Side-chain swaps in a nanobody against a mycobacterial DUF3558 protein

The target is a DUF3558 domain-containing protein from Mycobacterium: MATGKDPQQADCTWQNTATEESVSLTISNPGTALNNKLPAPSFPDTSRPGPDGMRYLGGGEVEFAAGNRVNTVQVAVLRLSPDDANAAAVKLAREIAPQVPR

The starting nanobody, numbered sequentially like the target rather than by an antibody scheme, is: DVQLVESGGGLVQAGGSLRLSCAASGFTYIIYRDYWGRQAPGKGREWVSGIRSGDGRIAYASSVKGRFTISRDNAKNTLYLQMNNLKPEDTALYYCARKPPGFSSSSDDEGMHWGQGTQVTVSS

Predicted structure:
């Protein structure tokens, strides 16, 4: 379900209620990632760099810039290894990025 | 209802050690980032260390690196801070915090859940 923190923010989660596995997407406000670049991480920085300027946030969560916004995708599927969950999140981020509005 | 409860603070002489605990309860997600912060009297809050769930990646403030060790016991849902070689300047209220998923690594305290803190006092 989408829940916005601000009129232009959106949060969506798709969940398998029997397994509690889920995929989540957060789209933040316009202008939070100027020139489609993620701002520098705040301390303490536990992220690590990913492809396409993304950052891994842990456990199948990546953040990415699109539409001049900071966005996140999380693949919370416990049966996947951490590497596979991260790869799935990157794939989804790439598919979603062209559709993120400015 | 989510809750973070710190314990293990106290009075210790310089050069001593303490181990802080932060018991978490009521959280429904399995992926999060946990932190220790501190606030000395009359000063602003200062982040001390962070650890993320999953791969356990860790960060430390330069002022505590090599002296403090953050860790987690996932079975007990408890975050720890081992503090060695304590100095009077480490005197502060220490609190744990948890950032749920969906918040950027660029946001400071957005979305944080906070504990109430435990006092650490280091005498000279």
């Amino acid at each position: 379900m989408a829940t916005g923190k601000d009129p232009q923010q959106a949060d969506c989660t798709w969940q398998n209620t029997a397994t509690e596995e889920s995929v989540s997407l957060t789209i933040s406000n316009p202008g939070t990632a100027l020139n489609n670049k993620l701002p520098a991480p705040s301390f303490p920085d536990t992220s690590r760099p990913g492809p396409d300027g993304m950052r891994y946030l842990g456990g199948g969560e990546v953040e990415f810039a699109a539409g001049n916004r900071v966005n996140t995708v999380q693949v919370a599927v416990l049966r996947l290894s951490p590497d596979d969950a991260n790869a799935a999140a990157v794939k989804l981020a790439r598919e979603i990025a062209p559709q993120v509005p400015r | 209802d989510v809750q973070l409860v710190e314990s293990g603070g106290g009075l210790v002489q310089a050069g001593g050690s303490l181990r802080l605990s932060c018991a978490a309860s009521g959280f429904t997600y399995i992926i999060y980032r946990d932190y220790w912060g501190r606030q000395a009297p009359g000063k602003g809050r200062e982040w001390v260390s962070g650890i993320r769930s999953g791969d356990g990646r860790i960060a430390y403030a330069s002022s505590v690196k090599g002296r403090f060790t953050i860790s987690r016991d996932n079975a007990k849902n408890t975050l720890y801070l081992q503090m060695n070689n304590l100095k009077p300047e480490d005197t502060a209220l220490y609190y744990c915090a948890r950032k749920p998923p969906g918040f950027s690594s660029s946001s400071d305290d957005e979305g944080m859940h906070w504990g109430q803190g435990t006092q650490v006092t280091v005498s000279s």

All structures and effects on binding described here are computed estimates, and none has been tested by experiment.

Suppose you are thinking of ordering the E110W variant: does it bind better or worse than the starting design? Worse; predicted binding drops. Glu110, in the binder's CDR3, only grazes target Gln9, yet with tryptophan there the complex has no reliable pose. So slight a contact does not explain the loss. The starting design remains the template, the best design so far, on which each new variant is built.

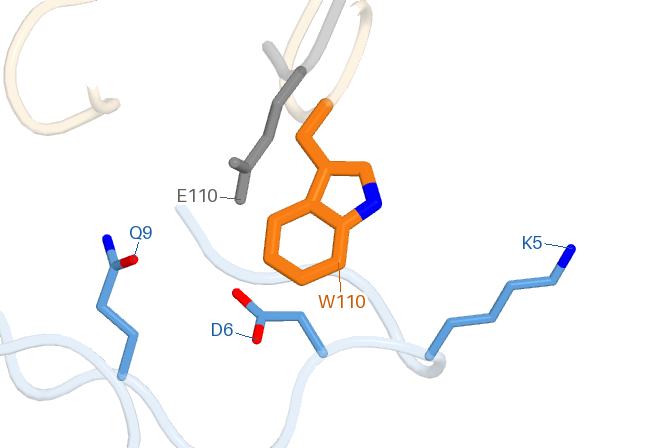
E110W beside target Lys5, Asp6 and Gln9, with the old side chain gray, the new one orange and target residues blue. These views use one predicted model apiece and draw its polar contacts as dashes; the text counts only contacts that most of the models share.

Would you expect Y35I+R52Y to push affinity up or down? Down, by prediction. In the template, CDR1 Tyr35 rests on target Pro44, while CDR2 Arg52 hydrogen-bonds to the backbone of target Thr46 and Tyr56 and lies against Leu57 and Gly58. The variant cannot be placed with confidence, and either swap could be responsible.

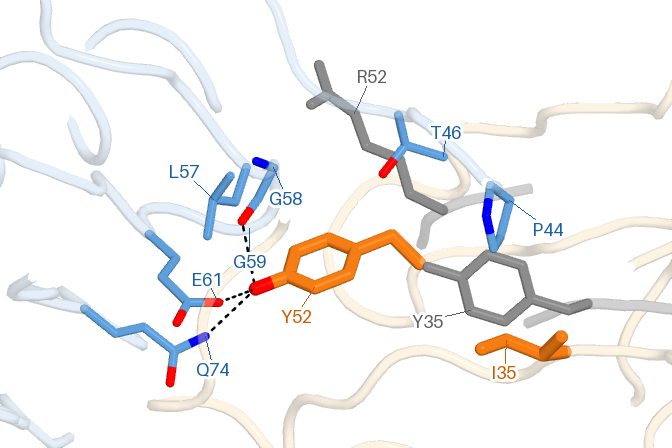
Y35I+R52Y among target Pro44, Thr46, Leu57 and Gly58.

Does R57W+G102E make this a weaker binder? Yes, it is predicted to be weaker, with no dependable pose. CDR2 Arg57 normally leans on target Thr46 and Arg48 and hydrogen-bonds to the Ser47 backbone. The backbone of CDR3 Gly102 bonds to target Glu61, so a glutamate there may bring crowding and repulsion, though the tryptophan could also contribute.

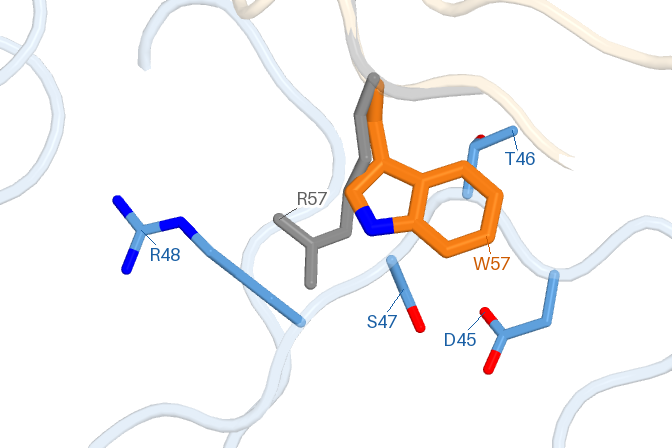
R57W, overlaid on the template's pose, beside target Asp45, Thr46, Ser47 and Arg48.

True or false: with S105Y+E110R, the nanobody no longer binds as well as the template? True, it is expected to bind less well, and its placement becomes uncertain. Glu110 offers little contact, but CDR3 Ser105 pairs backbone to backbone with target Ser42 and hydrogen-bonds to target Arg55 and Glu63. Tyrosine may carry its hydroxyl too far out for that network, although its effect is not isolated.

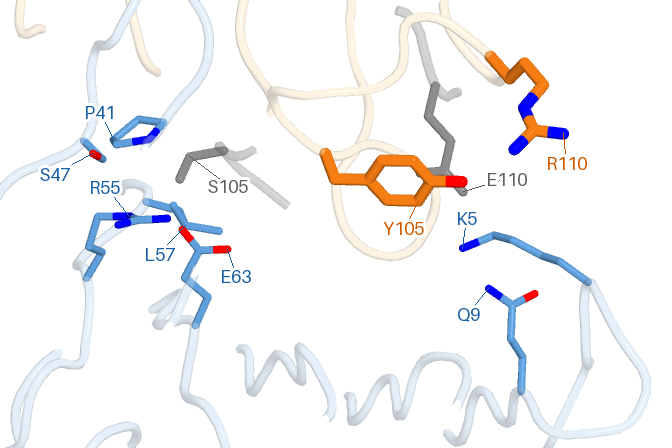
S105Y+E110R, overlaid on the template's pose, with target Gln9, Pro41, Arg55 and Glu63.

Does I51H+F103Q favor binding or disfavor it? It disfavors binding in the model, which finds no convincing arrangement. CDR2 Ile51 just brushes target Thr46, and CDR3 Phe103 just brushes target Leu57 and Glu61. Both swaps make a hydrophobic side chain polar, but these faint contacts leave the result unexplained.

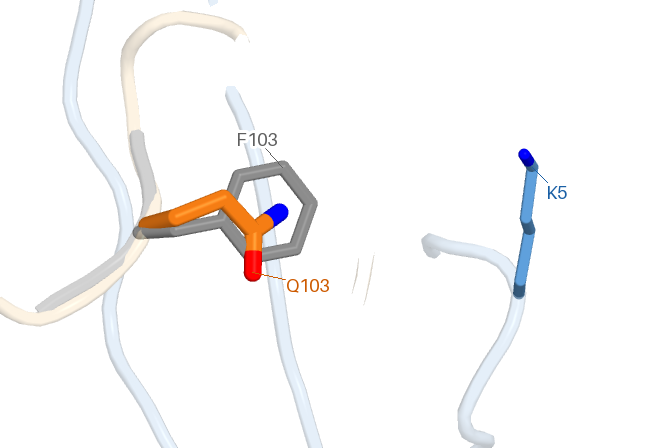
F103Q near target Lys5.

How does the S106F variant bind compared with the template? More weakly, by prediction. CDR3 Ser106 hydrogen-bonds to target Arg55 and to the backbone of target Pro39 and Ala40, while its own backbone bonds to target Ser42. Phenylalanine removes the hydroxyl and adds a large ring, and no trustworthy pose results. This single swap suggests that the site suits a small polar residue.

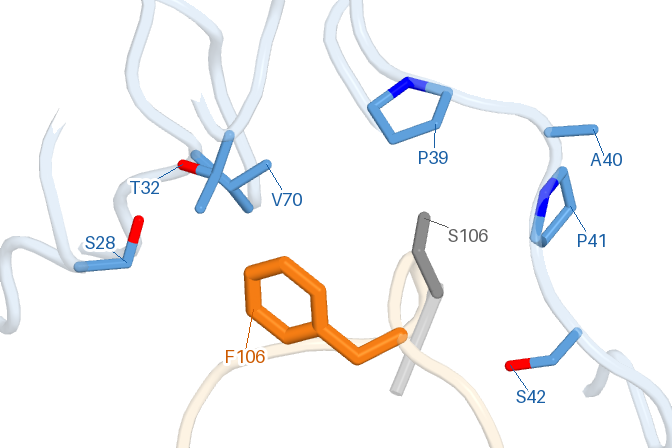
S106F beside target Pro39, Ala40, Pro41 and Ser42.

If you order P101K+S106Y, do you get a better or a worse binder than the template? A worse one, the model indicates, again without a settled pose. CDR3 Pro101 sits at the edge of contact with target Glu61 and Gln74. Tyrosine keeps a hydroxyl at binder position 106, so bulk may be the problem it shares with phenylalanine, but the lysine clouds that comparison.

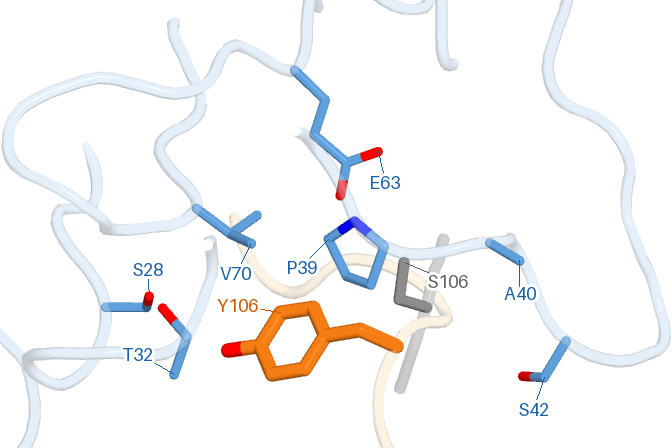
S106Y with target Pro39, Ala40, Ser42 and Glu63.

Which way does F103D+E110N move affinity? Predicted affinity goes down, and the binding geometry is left unclear. Both CDR3 residues make only glancing contacts in the template, Phe103 with target Leu57 and Glu61, and Glu110 with target Gln9. An aspartate near target Glu61 might be repelled, but the contacts establish no cause.

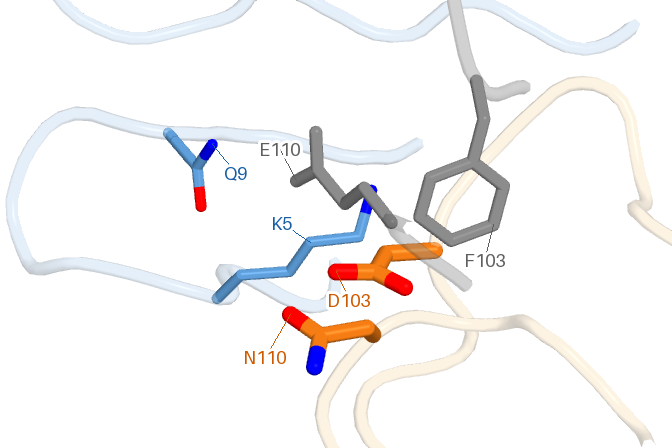
F103D+E110N, overlaid on the template's pose, near target Lys5 and Gln9.

Does R57L+P101R weaken the binder? No, predicted binding is about the same. The binder's new Arg101 forms a salt bridge with target Asp11 and touches Ser24. Binder Leu57 still meets target Thr46 and removes a positive charge near target Arg48, but gives up contact with that arginine and the bond to Ser47. Binder Ile30 also loses target Leu78. Gains and losses may cancel, and the template stays as it is.

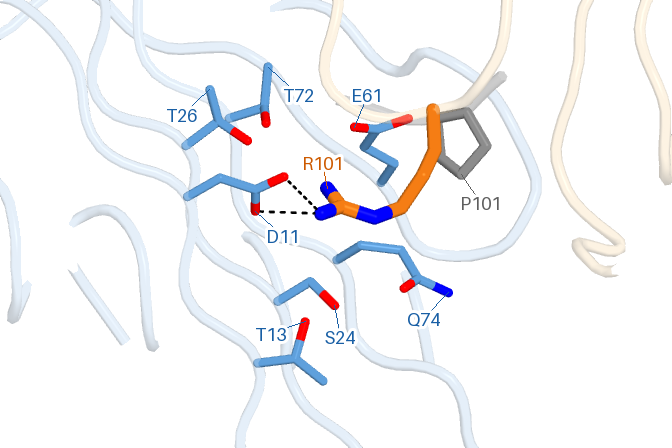
P101R among target Asp11, Ser24, Glu61 and Gln74.

Is it true that I51V+F103G binds less well than the template? True, as modeled, and no pose is well supported. Both swaps trim residues that scarcely reach the target, so lost contact is a poor explanation. Glycine might loosen CDR3, though its effect cannot be separated from the valine's.

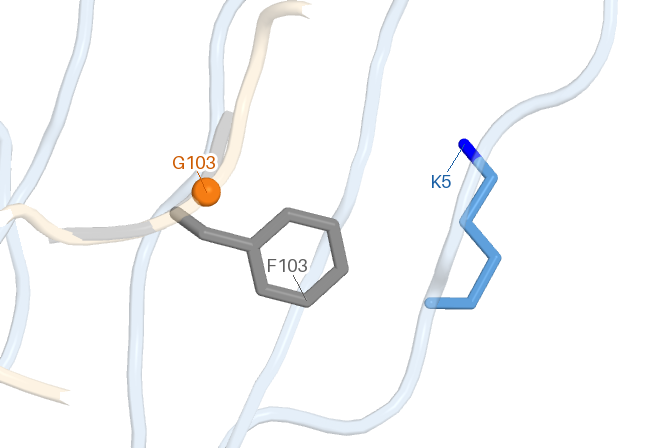
F103G near target Lys5.

Is binding favored or disfavored by A59T+G102T? Disfavored, according to the prediction. CDR2 Ala59 sits against target Pro44, and Gly102 brings the CDR3 backbone within hydrogen-bonding reach of target Glu61. Branched threonine may be too large at either spot, but there is no reliable structure to show which.

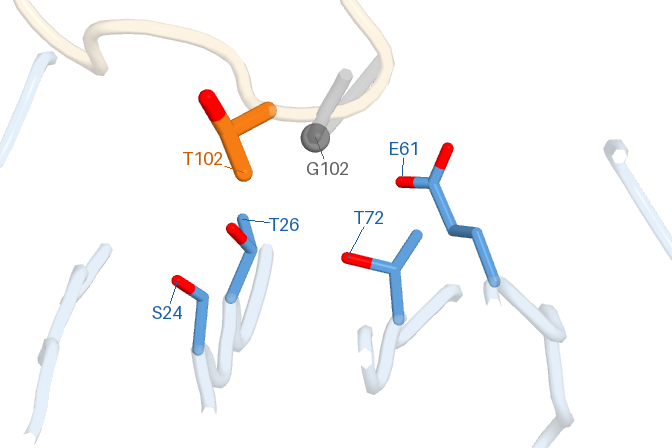
G102T, overlaid on the template's pose, with target Ser24, Thr26, Glu61 and Thr72.

How would you describe the binding of S104Y next to the template's? It is computed to be weaker. CDR3 Ser104 hydrogen-bonds to Glu63 on a target strand, and with tyrosine in its place the nanobody finds no clear position. The ring probably does not fit where the short serine does.

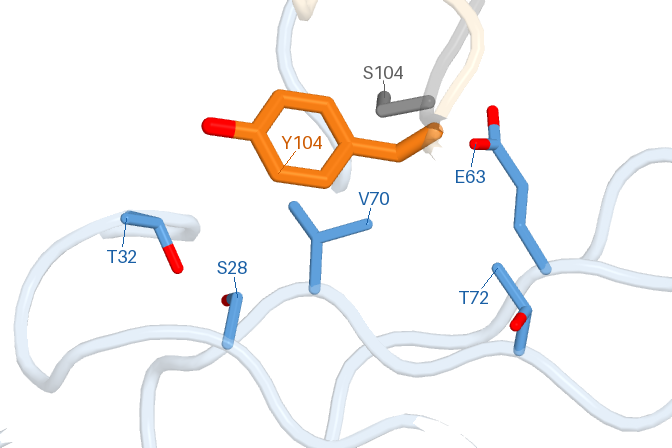
S104Y beside target Glu63, Val70 and Thr72.

Say you are considering R57Y+I58T: does it bind better or worse than the template? Better; predicted binding improves. CDR2 Tyr57 keeps the packing against target Thr46 and Arg48, loses the bond to Ser47, and no longer sets a positive charge beside Arg48. In CDR1, Ile30 gains contact with target Ala76, and Arg33 with target Leu57. Relief of repulsion is a plausible reason, but binder position 58, with no steady target contact before or after, could act indirectly. Both swaps pass into the new template.

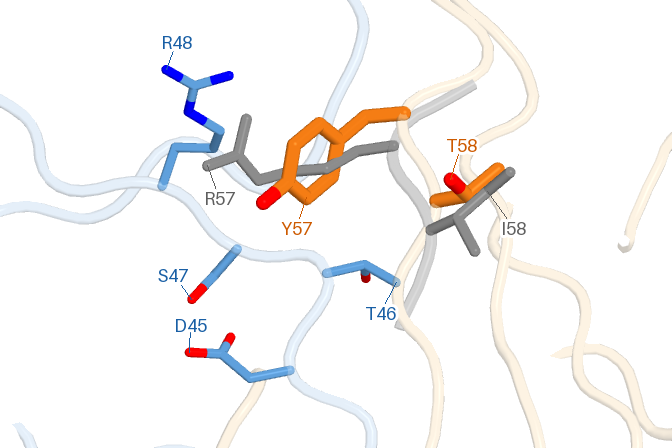
R57Y+I58T beside target Asp45, Thr46, Ser47 and Arg48.

In your opinion, does Y57G push affinity up or down? Up, and by a large predicted margin. Glycine gives up the ring's packing and keeps only a trace of contact with target Thr46, so the gain seems to arise elsewhere. Binder Ile31 now meets target Gly60 and Glu61, and binder Ser53 pairs backbone to backbone with target Gly59, while binder Arg52 releases the backbone of target Tyr56. Removing bulk may let CDR1 and CDR2 settle differently. This variant becomes the template.

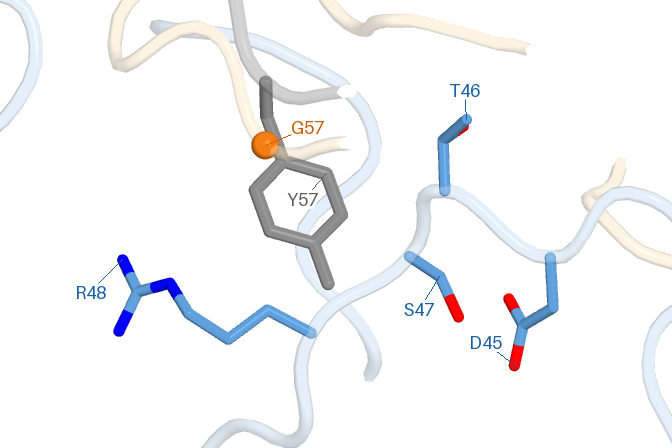
Y57G with target Asp45, Thr46, Ser47 and Arg48.

Does R52S+G57Y make the nanobody a weaker binder? No, a stronger one by prediction, and it becomes the template. Binder Ser52 only skims target Thr46, Leu57 and Gly58, giving up the arginine's packing and backbone hydrogen bond but also its positive charge near target Arg48. Binder Tyr57 again covers target Thr46 and Arg48. Binder Asp55 trades a salt bridge with Arg48 for contact with target Gly58 and a bond to the backbone of Gly59, which binder Ile31 also touches. The bond from binder Ser104 to target Glu63 is lost.

This variant differs from the earlier R57Y+I58T template only by R52S and ranks above it, so serine is favored over arginine when Tyr57 is present. Perhaps Arg52 and Tyr57 crowd the same patch, and shrinking either one helps.

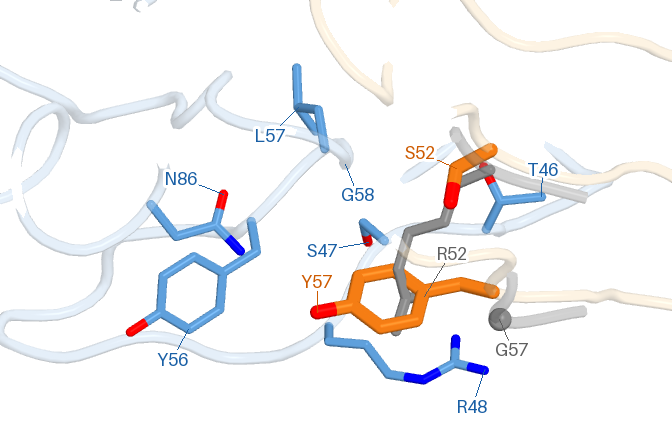
R52S+G57Y among target Thr46, Arg48, Leu57 and Gly58.

True or false: R33L+P101G falls short of the template? True, it is predicted to bind far less well. CDR1 Arg33 lies against target Leu57, and in this template Pro101 presses on target Gln74; their replacements hardly reach either. Binder Ser105 also loses contact with target Pro41, and binder Asp108 loses its backbone bond to target Ser42. Exchanging rigid proline for glycine may unsettle CDR3, though the leucine may share the blame.

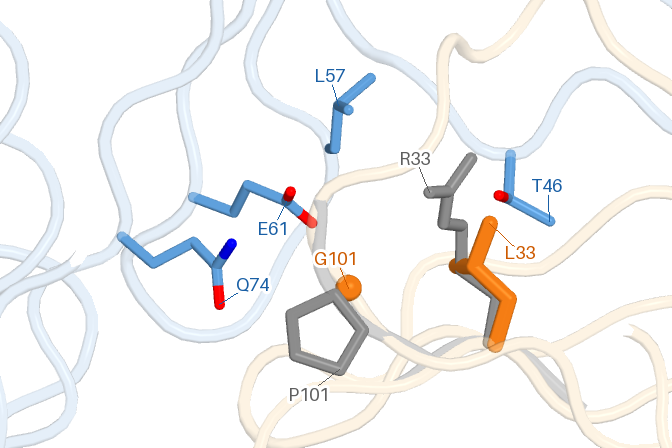
R33L+P101G with target Thr46, Leu57, Glu61 and Gln74.

Does P100F+D108N work for binding or against it? Against it, in the model, so the template is kept. CDR3 position 100 has no lasting target contact as proline or phenylalanine. Binder Asp108 hydrogen-bonds to target Ser42 through both backbone and side chain, whereas Asn108 merely brushes it. Binder Ser104 regains target Glu63, but binder Ile31 and Ala59 lose target Gly59 and Asp45, respectively. The charged aspartate may be the better hydrogen-bond acceptor, although removing the proline could also reshape the loop.

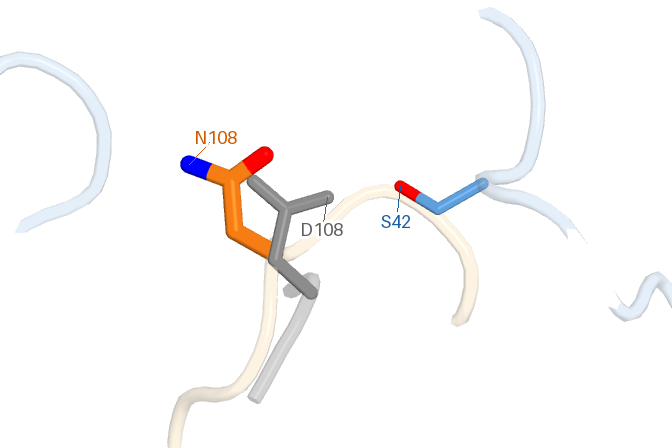
D108N beside target Ser42.

How does T58D+S105W compare with the template? Its predicted binding is far weaker, with no credible pose. CDR2 Thr58 is only marginally in touch with target Asp45, Thr46 and Arg48, whereas binder Ser105 nestles against target Pro41 and bonds to Ser42, Arg55 and Glu63. As with tyrosine earlier, a large ring at 105 probably disrupts this network, though neither variant tests that swap alone.

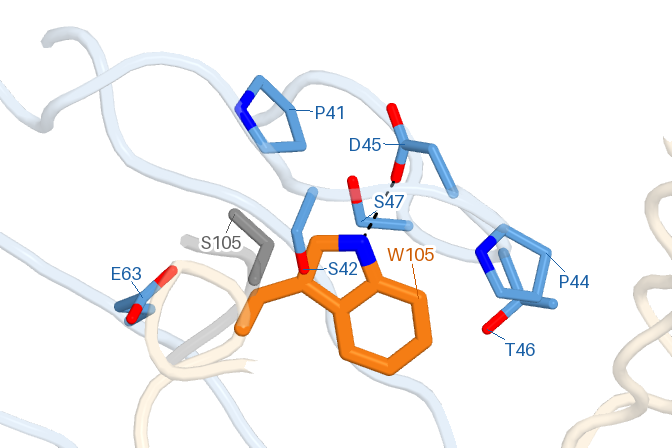
S105W among target Pro41, Ser42, Pro44 and Glu63.

The best design overall carries R52S+R57Y+I58T relative to the start, ranks far above it and has a confidently predicted interface: DVQLVESGGGLVQAGGSLRLSCAASGFTYIIYRDYWGRQAPGKGREWVSGISSGDGYTAYASSVKGRFTISRDNAKNTLYLQMNNLKPEDTALYYCARKPPGFSSSSDDEGMHWGQGTQVTVSS

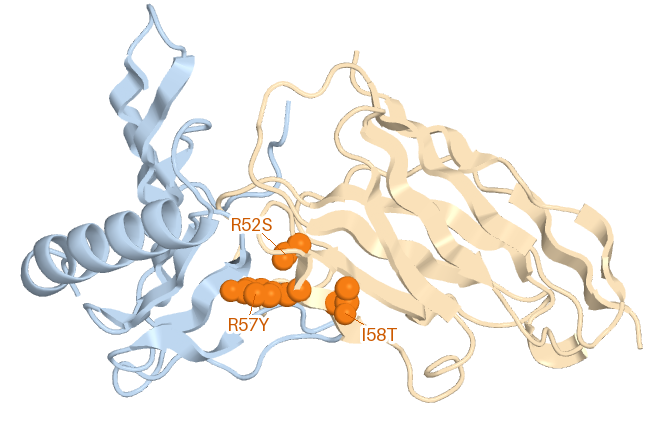
The whole final complex, with the target pale blue, the binder pale orange and the side chains that differ from the start as orange spheres.

What, then, does this target want from a binder? The predictions favor small polar CDR3 residues facing the target's Pro39 to Ser42 loop and nearby Arg55 and Glu63: serines at binder positions 104 to 106, with Asp108 bonding to target Ser42. The best design also keeps Pro101 against target Gln74 and the Gly102 backbone on target Glu61. Its nonpolar contacts come from Tyr35, Trp47, Ala59 and Ala61 around target Phe43 and Pro44, and from Ile30 and Ile31 around target Ala76, while Arg33 rests on target Leu57. None of these packing positions is tested alone.

In CDR2, the predictions favor a small, uncharged Ser52 together with Tyr57 on target Thr46 and Arg48, while binder Ser53 and Asp55 bond to the backbone of target Gly59. If the binder keeps Arg52, glycine suits position 57 much better than tyrosine. The predictions argue against clustering arginines near target Arg48 and against aromatic rings at binder positions 104 to 106. They also counsel care at binder Phe103 and Glu110, which rest on target Gly4 in the best design: their starting contacts look negligible, yet every variant that changes either one ranks worse.